# Side-chain swaps in an antibody Fv against a carboxymuconolactone decarboxylase family protein

The binder covered a mostly helical surface on a carboxymuconolactone decarboxylase family protein from the Terrabacteria group. Exposed aromatic and small nonpolar side chains made up much of this surface, with charged residues at one end.

Target sequence: MTDKTRSIVTISSLISGGNLEQLDHHLQFAKQNGVTKEEVADIITHLAFYVGWPKAWSAFNKAKDIWK

Starting heavy and light chains: VH: QVQLVQSGPEVKKPGASVKVSCKASGYTSTNLFISWVRQAPGQGLEWLGWIDLYDGGANYAQKFQGRVTMTTDTSTSTASMELRSLRSDDTAVYYCARVNANVSFDEGTMDGPYFDPWGQGTLVTVSS VL: DIQMTQSPVSLSASVGDRVTITCRASQSILIALNWYQQKPGRAPKLLIYYTSKLHTGGPSRFSGRGSETEFSLTISSLQPEDFATYYCQQQYDTSATFGQGTKLEIK

The two are predicted to dock like this:
């Protein structure tokens, strides 16, 4: 598993579980590992259909300051 | 712009099944979710479920769990909904609709979700 | 399931009137509410999303407000083309639940 793939798995788990305390750190780490803003937008949009839109909005609000 | 074109009207007897198709065109993204909604004559809108056109992942409304199956054919960009064990109260217009959502970090916006566009509707009549 | 209850079920009004339609959710949905307009024989059409955001190209006489469990749609000055059925829809969880509709008729 690449560092990028590992980060995608981690942020997806945190978003799905609603664990916002750790999410900010792992979003920053995912960016460092090469997750692009297009990719994180796709991840958040895709997850929203499975975990609900409030969790997607929370993830978006944390991510928007990290990916400009 | 996305367009959704549905299959033609159906007449069925109680106990039969019906399959309604919805062909999508004019999209450039693999992120395409299709929702199914029905409307009985003189009644309101009732959601049946949605399907991810890309991978066939589906989520069904609890009322229809066990009677509905949604499938995709990615080679033809077509979503299908099958409703089994039909009853006369399943008579309705069945709509497909795209679940639209747009996340943009450049604009700092998350638009959606909402249903836009809708297909033209497919009348399914269940009569003995 | 989150239940959405609209009131009134039907409403008669005249061109130029200000009307308000309400929608109540069985639990908090924050601001995750859409409004659709449907004319007879036609598919529904998105009007407002996120409680208050007017869909592109929609008439500015339509406005939405609310939060949590109580929401309303207001038409500031009715036009002849506004006579239709209006549906609220929650978008909070992974399902989509519609209100039963409000039919707006010409007096």
């Amino acid at each position: 598993m690449t560092d990028k793939t590992r980060s995608i798995v981690t942020i997806s788990s945190l978003i799905s579980g609603g664990n916002l305390e750790q999410l900010d750190h792992h979003l920053q780490f995912a960016k460092q590992n090469g997750v692009t803003k297009e990719e994180v937008a796709d991840i958040i949009t895709h997850l929203a259909f499975y975990v609900g839109w409030p969790k997607a909005w929370s993830a978006f609000n944390k991510a928007k300051d990290i990916w400009k | 712009q996305v367009q959704l074109v549905q299959s033609g009207p159906e007449v069925k007897k109680p106990g039969a099944s019906v399959k309604v198709s919805c062909k999508a065109s004019g999209y450039t993204s693999t992120n395409l979710f299709i929702s199914w909604v029905r409307q009985a004559p003189g009644q309101g809108l009732e959601w049946l479920g949605w399907i991810d056109l890309y991978d066939g992942g589906a989520n069904y409304a609890q009322k229809f769990q066990g009677r509905v199956t949604m499938t995709t054919d990615t080679s033809t960009s077509t979503a299908s909904m099958e409703l089994r064990s039909l009853r006369s109260d399943d008579t309705a217009v069945y709509y497909c609709a795209r679940v639209n959502a747009n996340v943009s970090f450049d604009e700092g916006t998350m638009d959606g979700p909402y249903f836009d566009p809708w297909g033209q509707g497919t009348l399914v009549t269940v009569s003995s | 399931d989150i239940q959405m209850t609209q009131s009134p079920v039907s409403l008669s009004a005249s061109v130029g009137d200000r009307v308000t339609i309400t929608c109540r959710a069985s639990q908090s949905i924050l601001i995750a509410l859409n409004w659709y307009q449907q004319k007879p024989g036609r598919a529904p059409k998105l009007l407002i999303y996120y409680t208050s955001k007017l869909h592109t190209g929609g008439p500015s006489r339509f406005s939405g407000r609310g939060s949590e469990t109580e929401f309303s749609l207001t038409i500031s000055s009715l036009q002849p083309e506004d006579f239709a059925t209006y549906y609220c829809q929650q978008q909070y969880d992974t399902s989509a639940t519609f209100g039963q509709g409000t039919k707006l008729e010409i007096k």

All structures, gains, losses and ties described here were computed, not measured. Numbering ran sequentially along each chain. Residues labelled heavy or light belonged to the binder, and all others to the target. Each trial was compared with the parent sequence, the best design up to that point.

## Trial 1: heavy S to I at position 104 and P to N at position 113

In CDR-H3, heavy S104 grazed F60 and heavy P113 packed against W53. There was reason to expect weaker binding from these swaps, and they were dropped. The isoleucine still only grazed F60, while the asparagine lost W53 and brushed F49. Losing proline's packing or rigidity may have contributed.

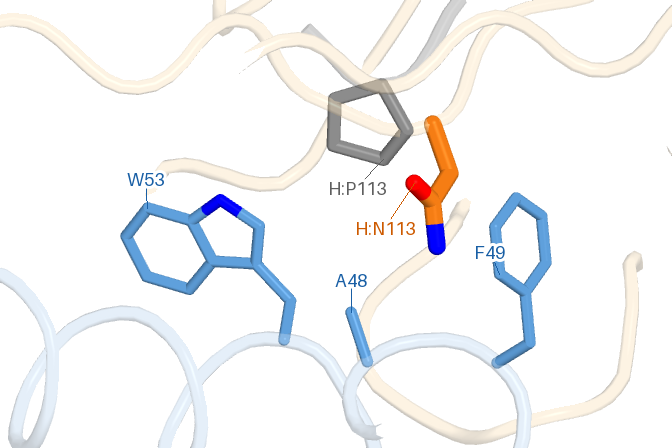
Heavy P to N at position 113 near target A48, F49 and W53, with the old side chain gray, the new one orange and target residues blue. In every panel, a dashed line is a polar contact in that particular model; the discussion ignores those that don't recur across predictions.

## Trial 2: heavy F to L at position 33 and F to G at position 105

Heavy F33 (CDR-H1) lay against F49 and Y50, and heavy F105 (CDR-H3) against K37, V40, A41, F60, A63 and K64. The swaps left a binder predicted to be weaker and were discarded. No reliable pose emerged, so the new contacts were unknown. Removing both rings plausibly cost nonpolar packing.

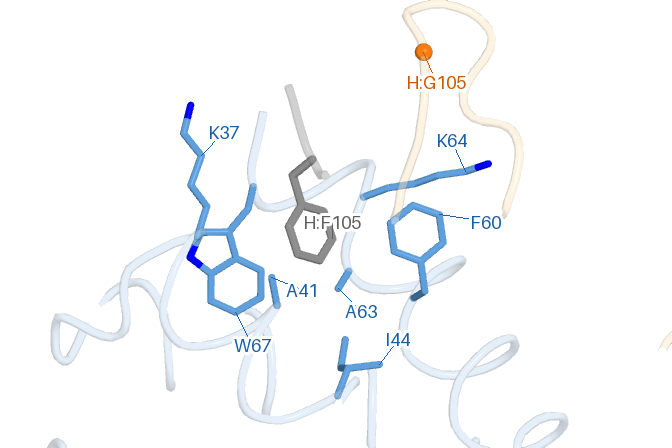
Heavy F to G at position 105, overlaid on the earlier pose, near target K37, F60 and K64.

## Trial 3: heavy F to L at position 105

This swap replaced only the ring lying between K37 and F60. Should it be adopted, the models suggested, the target would be held about equally tightly, so the parent sequence stayed. Leucine kept every partner except V40, implying that an aromatic ring was unnecessary here.

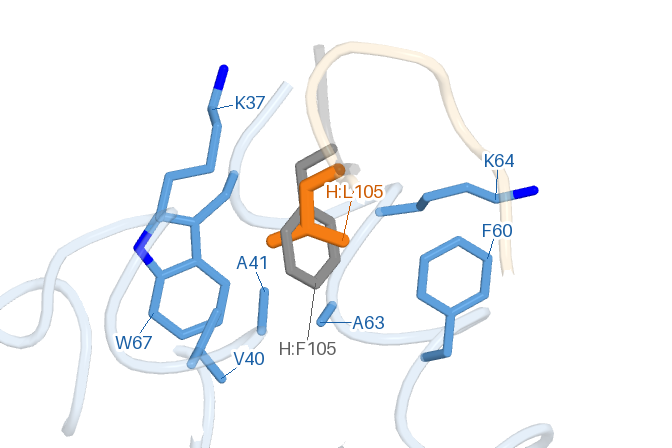
Heavy F to L at position 105 near target K37, V40 and F60.

## Trial 4: heavy V to L at position 99 and F to L at position 105; light D to G at position 93

Heavy V99 (CDR-H3) packed on F49, heavy F105 occupied the site just described, and light D93 (CDR-L3) skimmed G52 and W53. With these swaps, predicted affinity rose, and all were carried forward.

Heavy L99 stayed on F49, heavy L105 retained K37, F60, A63 and K64, and light G93 remained marginal. W53 lost heavy A101 and M110 but gained light L30 and I31. Since heavy L105 alone had been neutral, the gain probably involved a fuller fit against F49 or the removal of a charge near W53.

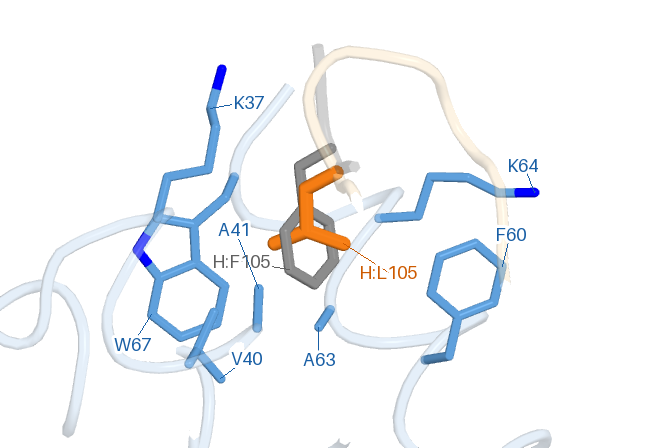
Heavy F to L at position 105 near target K37, F60, A63 and K64.

## Trial 5: heavy A to I at position 101

Heavy A101 (CDR-H3) now rested on F49. There was reason to expect that the swap strengthened binding, and it was retained. Isoleucine reached T45 and A48 as well, apparently filling nonpolar space that alanine had left open.

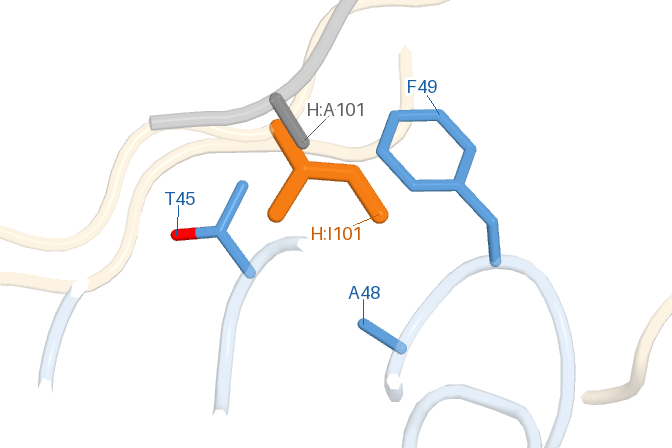
Heavy A to I at position 101 near target T45, A48 and F49.

## Trial 6: heavy N to I at position 31 and D to E at position 106

Heavy N31 (CDR-H1) touched F49, while heavy D106 (CDR-H3) formed a salt bridge with K37 close to the like-charged E38. The pair left the binder stronger in prediction and entered the parent sequence. Heavy I31 spread across T45, H46 and F49, and heavy E106 packed against K37. Broader nonpolar coverage or a better-placed acid could have explained the gain.

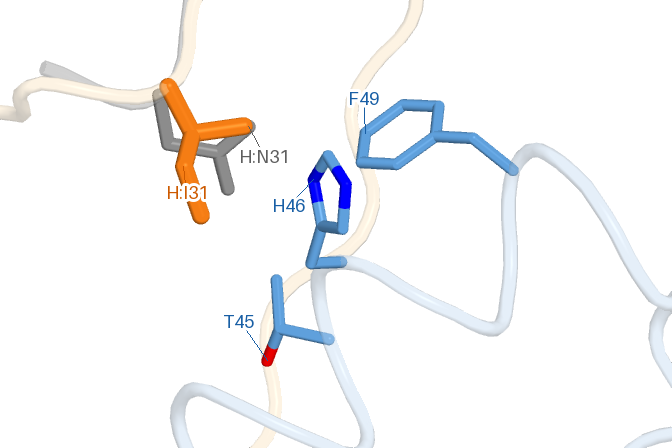
Heavy N to I at position 31 near target T45, H46 and F49.

## Trial 7: heavy G to N at position 108, T to I at position 109 and D to E at position 111; light A to V at position 32

In CDR-H3, heavy G108 brushed F60 and K64, heavy T109 brushed F60, and heavy D111 had no steady partner. Light A32 (CDR-L1) packed on W53. With all four adopted, the target was expected to be held more tightly, and they were kept.

Heavy N108 hydrogen-bonded to K64 and light V32 stayed on W53, while heavy I109 and E111 added no evident contact. Elsewhere, heavy I31 reached D42. No single swap could be credited.

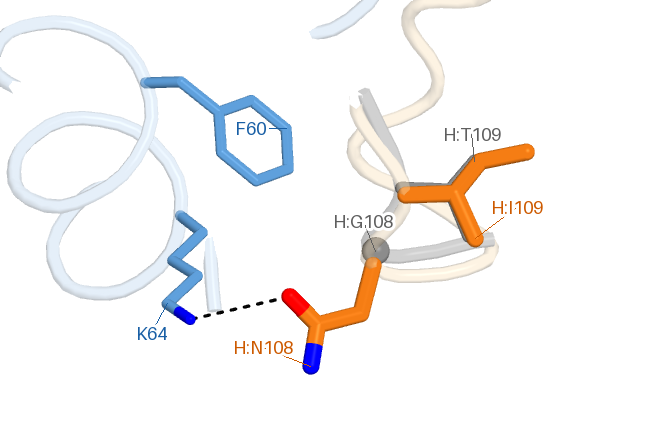
Heavy G to N at position 108 and T to I at position 109 near target F60 and K64.

## Trial 8: heavy F to D at position 33

Heavy F33 packed against both F49 and Y50. With this swap, predicted affinity fell sharply, and it was rejected. Aspartate kept only F49, and light T94 also lost Y50. A short, charged side chain probably paid to shed water while covering the rings poorly.

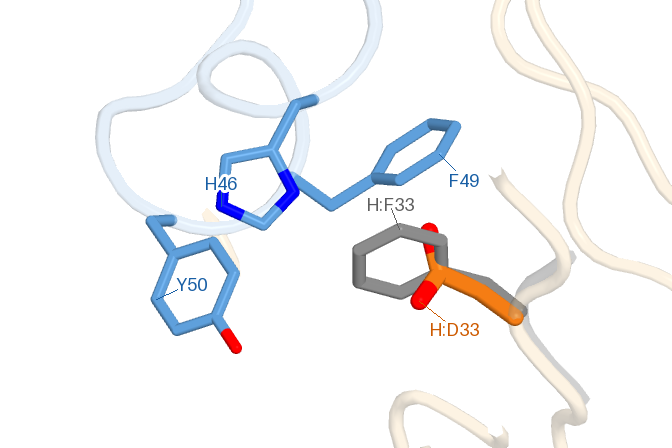
Heavy F to D at position 33 near target H46, F49 and Y50.

## Trial 9: heavy F to E at position 33 and L to A at position 105

Heavy F33 covered F49 and Y50, and heavy L105 touched K37, F60, A63 and K64. There was reason to expect far weaker binding, and neither swap was kept. Glutamate lost Y50, as aspartate had, and alanine touched only K37 and E38. The acid might have sufficed to cause the loss, leaving alanine's share uncertain.

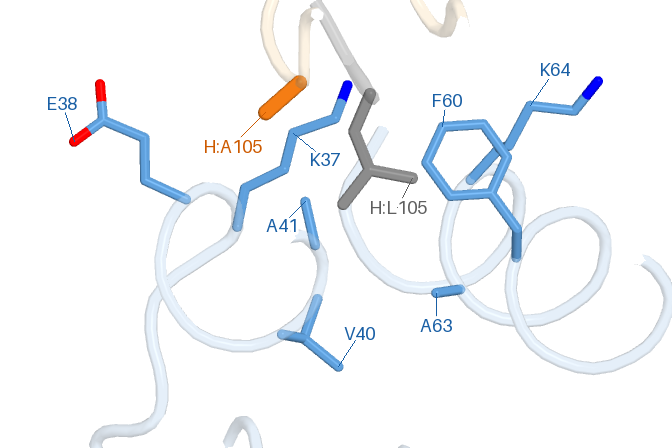
Heavy L to A at position 105 near target K37, E38 and F60.

## Trial 10: heavy I to E at position 31; light Q to F at position 91 and T to S at position 94

Heavy I31 packed on D42 and T45. In CDR-L3, light Q91 skimmed F49 and W53, and light T94 packed on Y50 and V51. The swaps left a much weaker predicted binder and were abandoned.

Heavy E31 traded its partners for a hydrogen bond and packing with H46. Light F91 only brushed W53, and light S94, lacking threonine's methyl group, lost its packing. Reduced nonpolar contact was a plausible shared cause.

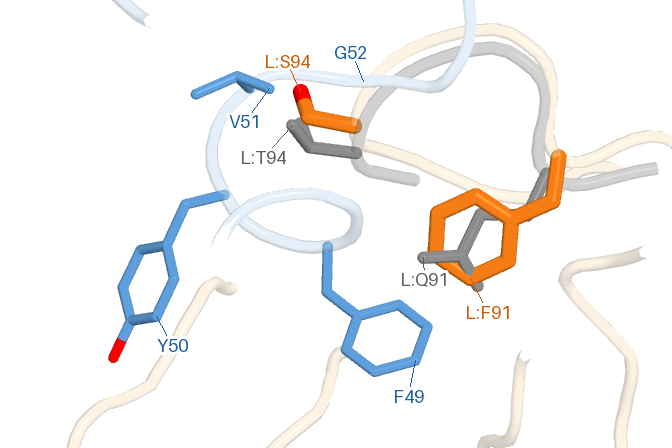
Light T to S at position 94 and Q to F at position 91 near target F49, Y50 and V51.

## Trial 11: heavy L to K at position 105

Heavy L105 lay against K37, F60, A63 and K64. Should this swap be adopted, the predicted hold on the target would weaken, so leucine stayed. Lysine made a backbone hydrogen bond with K37 and packed on E38, but left F60, A63 and K64. Heavy V103 also lost A41 and F60. A positive charge probably suited this nonpolar, lysine-flanked site poorly.

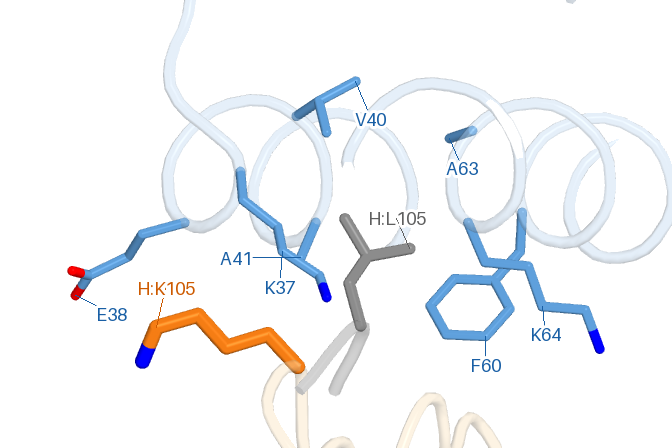
Heavy L to K at position 105 near target K37, E38, F60 and K64.

## Trial 12: heavy W to R at position 50

Heavy W50 (CDR-H2) packed on F49 and Y50. With arginine, computed affinity fell, and the swap was declined. A new hydrogen bond to the F49 backbone apparently could not replace tryptophan's broad contact with the rings.

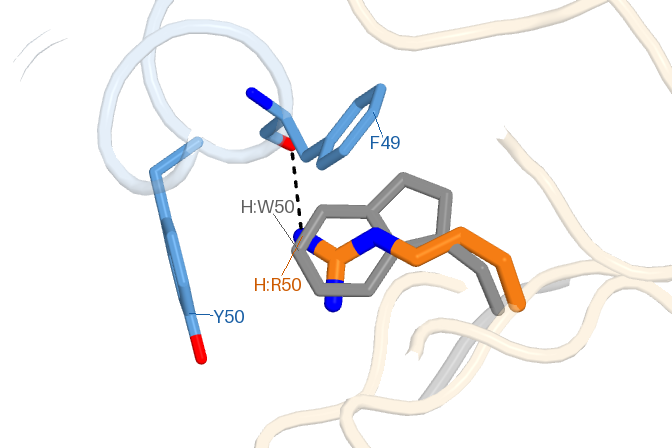
Heavy W to R at position 50 near target F49 and Y50.

## Trial 13: heavy P to A at position 113; light Y to L at position 92 and G to Y at position 93

Heavy P113 now only brushed F49 and W53, and light G93 skimmed G52 and W53. Light Y92 (CDR-L3) packed on W53 and P54 and shared a backbone-to-backbone hydrogen bond with W53. There was reason to expect weaker binding, and the swaps were set aside.

Light L92 preserved those interactions, light Y93 reached P54, and heavy A113 brushed F49. These contacts did not explain the decline, although light L30 lost W53 and light T94 lost V51.

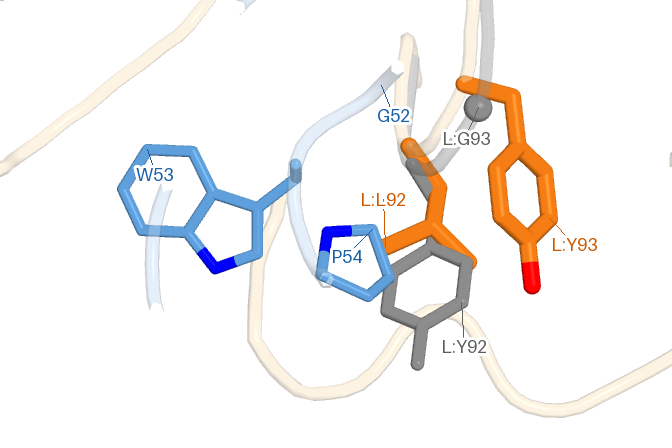
Light Y to L at position 92 and G to Y at position 93 near target G52, W53 and P54.

## Trial 14: heavy I to Q at position 109; light Y to A at position 92

Heavy I109 grazed F60, while light Y92 covered W53 and P54. The swaps left the binder weaker in the models and were not retained. Glutamine still grazed F60. Alanine kept the backbone hydrogen bond but lost the packing, which seemed the likelier cause.

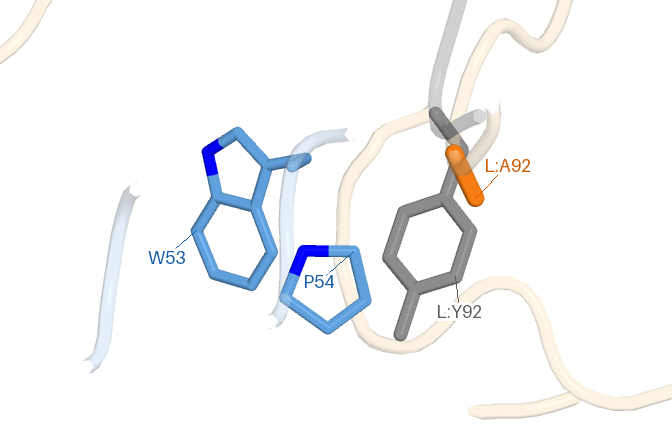
Light Y to A at position 92 near target W53 and P54.

## Trial 15: heavy I to H at position 31, E to D at position 106, N to E at position 108 and I to T at position 109

Heavy I31 touched D42 and T45, heavy E106 packed and formed a salt bridge with K37, heavy N108 hydrogen-bonded to K64, and heavy I109 grazed F60. Were these swaps adopted, the target was predicted to be held about as tightly, so the parent sequence stood.

Histidine covered T45, H46 and F49, aspartate kept the salt bridge, and heavy E108 and T109 made only glancing contact. These positions seemed tolerant, though opposing effects could have cancelled.

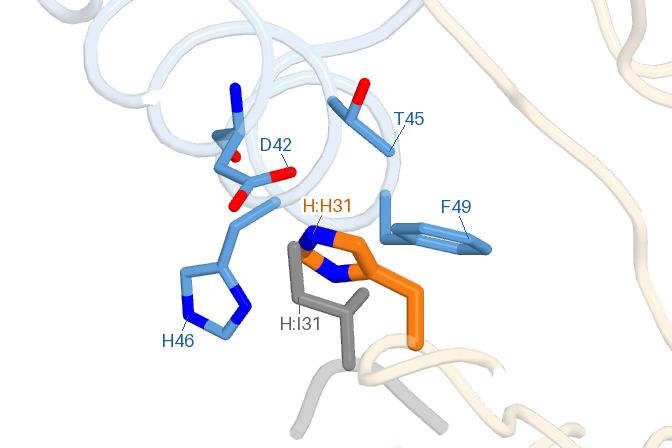
Heavy I to H at position 31 near target D42, T45, H46 and F49.

## Trial 16: heavy N to E at position 108

Heavy N108 hydrogen-bonded to K64. With this swap alone, predicted affinity stayed about where it was, and asparagine remained. Glutamate packed against K64 instead, suggesting that the hydrogen bond was replaceable.

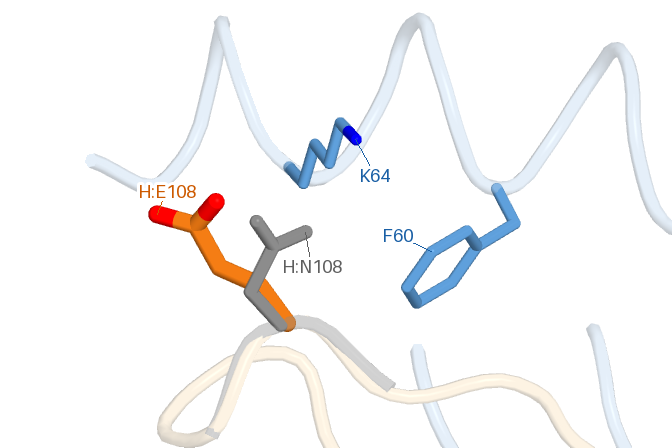
Heavy N to E at position 108 near target F60 and K64.

## Trial 17: heavy I to Q at position 31, D to E at position 55 and N to G at position 108; light V to A at position 32

Heavy I31 packed on D42 and T45, heavy D55 (CDR-H2) skimmed H46 and Y50, heavy N108 bonded to K64, and light V32 packed on W53. There was reason to expect weaker binding, and the swaps were dropped.

Heavy Q31, like glutamate earlier, left T45 to hydrogen-bond with H46, and heavy G108 lost the K64 bond. Heavy E55 and light A32 kept their predecessors' contacts. Either loss might have mattered.

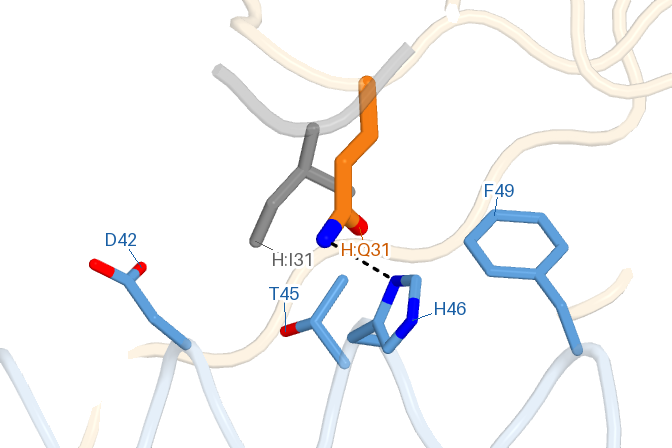
Heavy I to Q at position 31 near target D42, T45, H46 and F49.

## The final design

The best design came from trial 7 and combined the swaps of trials 4 through 7. It was predicted to bind far better than the starting design, with a confidently modelled interface.

Final heavy and light chains: VH: QVQLVQSGPEVKKPGASVKVSCKASGYTSTILFISWVRQAPGQGLEWLGWIDLYDGGANYAQKFQGRVTMTTDTSTSTASMELRSLRSDDTAVYYCARLNINVSLEENIMEGPYFDPWGQGTLVTVSS VL: DIQMTQSPVSLSASVGDRVTITCRASQSILIVLNWYQQKPGRAPKLLIYYTSKLHTGGPSRFSGRGSETEFSLTISSLQPEDFATYYCQQQYGTSATFGQGTKLEIK

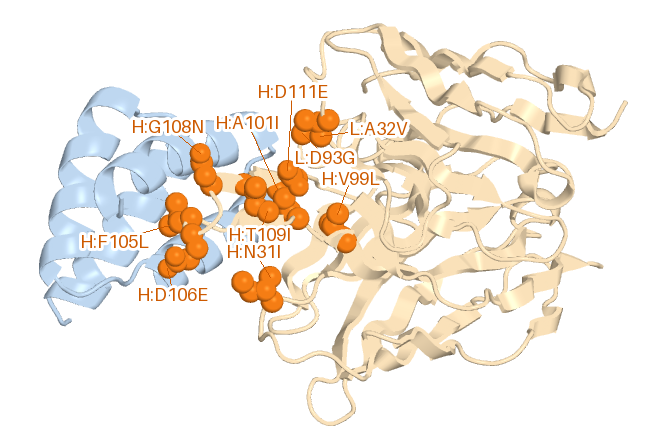
The final complex, with the target pale blue, the binder pale orange and side chains differing from the start as orange spheres.

## What the predictions favored

The predictions favored broad nonpolar coverage of F49 and Y50, supplied by aromatic heavy F33 and W50 and supported by heavy L99 and light T94. Isoleucine outperformed alanine at heavy position 101, beside T45 and A48. At heavy position 31, designs with isoleucine or histidine, which both reached T45, fared better than those with glutamate or glutamine.

The site around F60 accepted leucine or phenylalanine at heavy position 105, with heavy V103 and M110 packing nearby. An acid at heavy position 106 paired with K37, while asparagine and glutamate served about equally at heavy position 108 beside K64. W53 was covered by light L30, V32, Y50 and Y92, the last also providing a backbone hydrogen bond.

The clearest things to avoid were charged replacements on the nonpolar patches: an acid at heavy position 33, arginine at heavy position 50 and lysine at heavy position 105. Replacing heavy P113 or light Y92, or shrinking heavy position 105 to alanine or glycine, also accompanied predicted losses, though only alongside other swaps.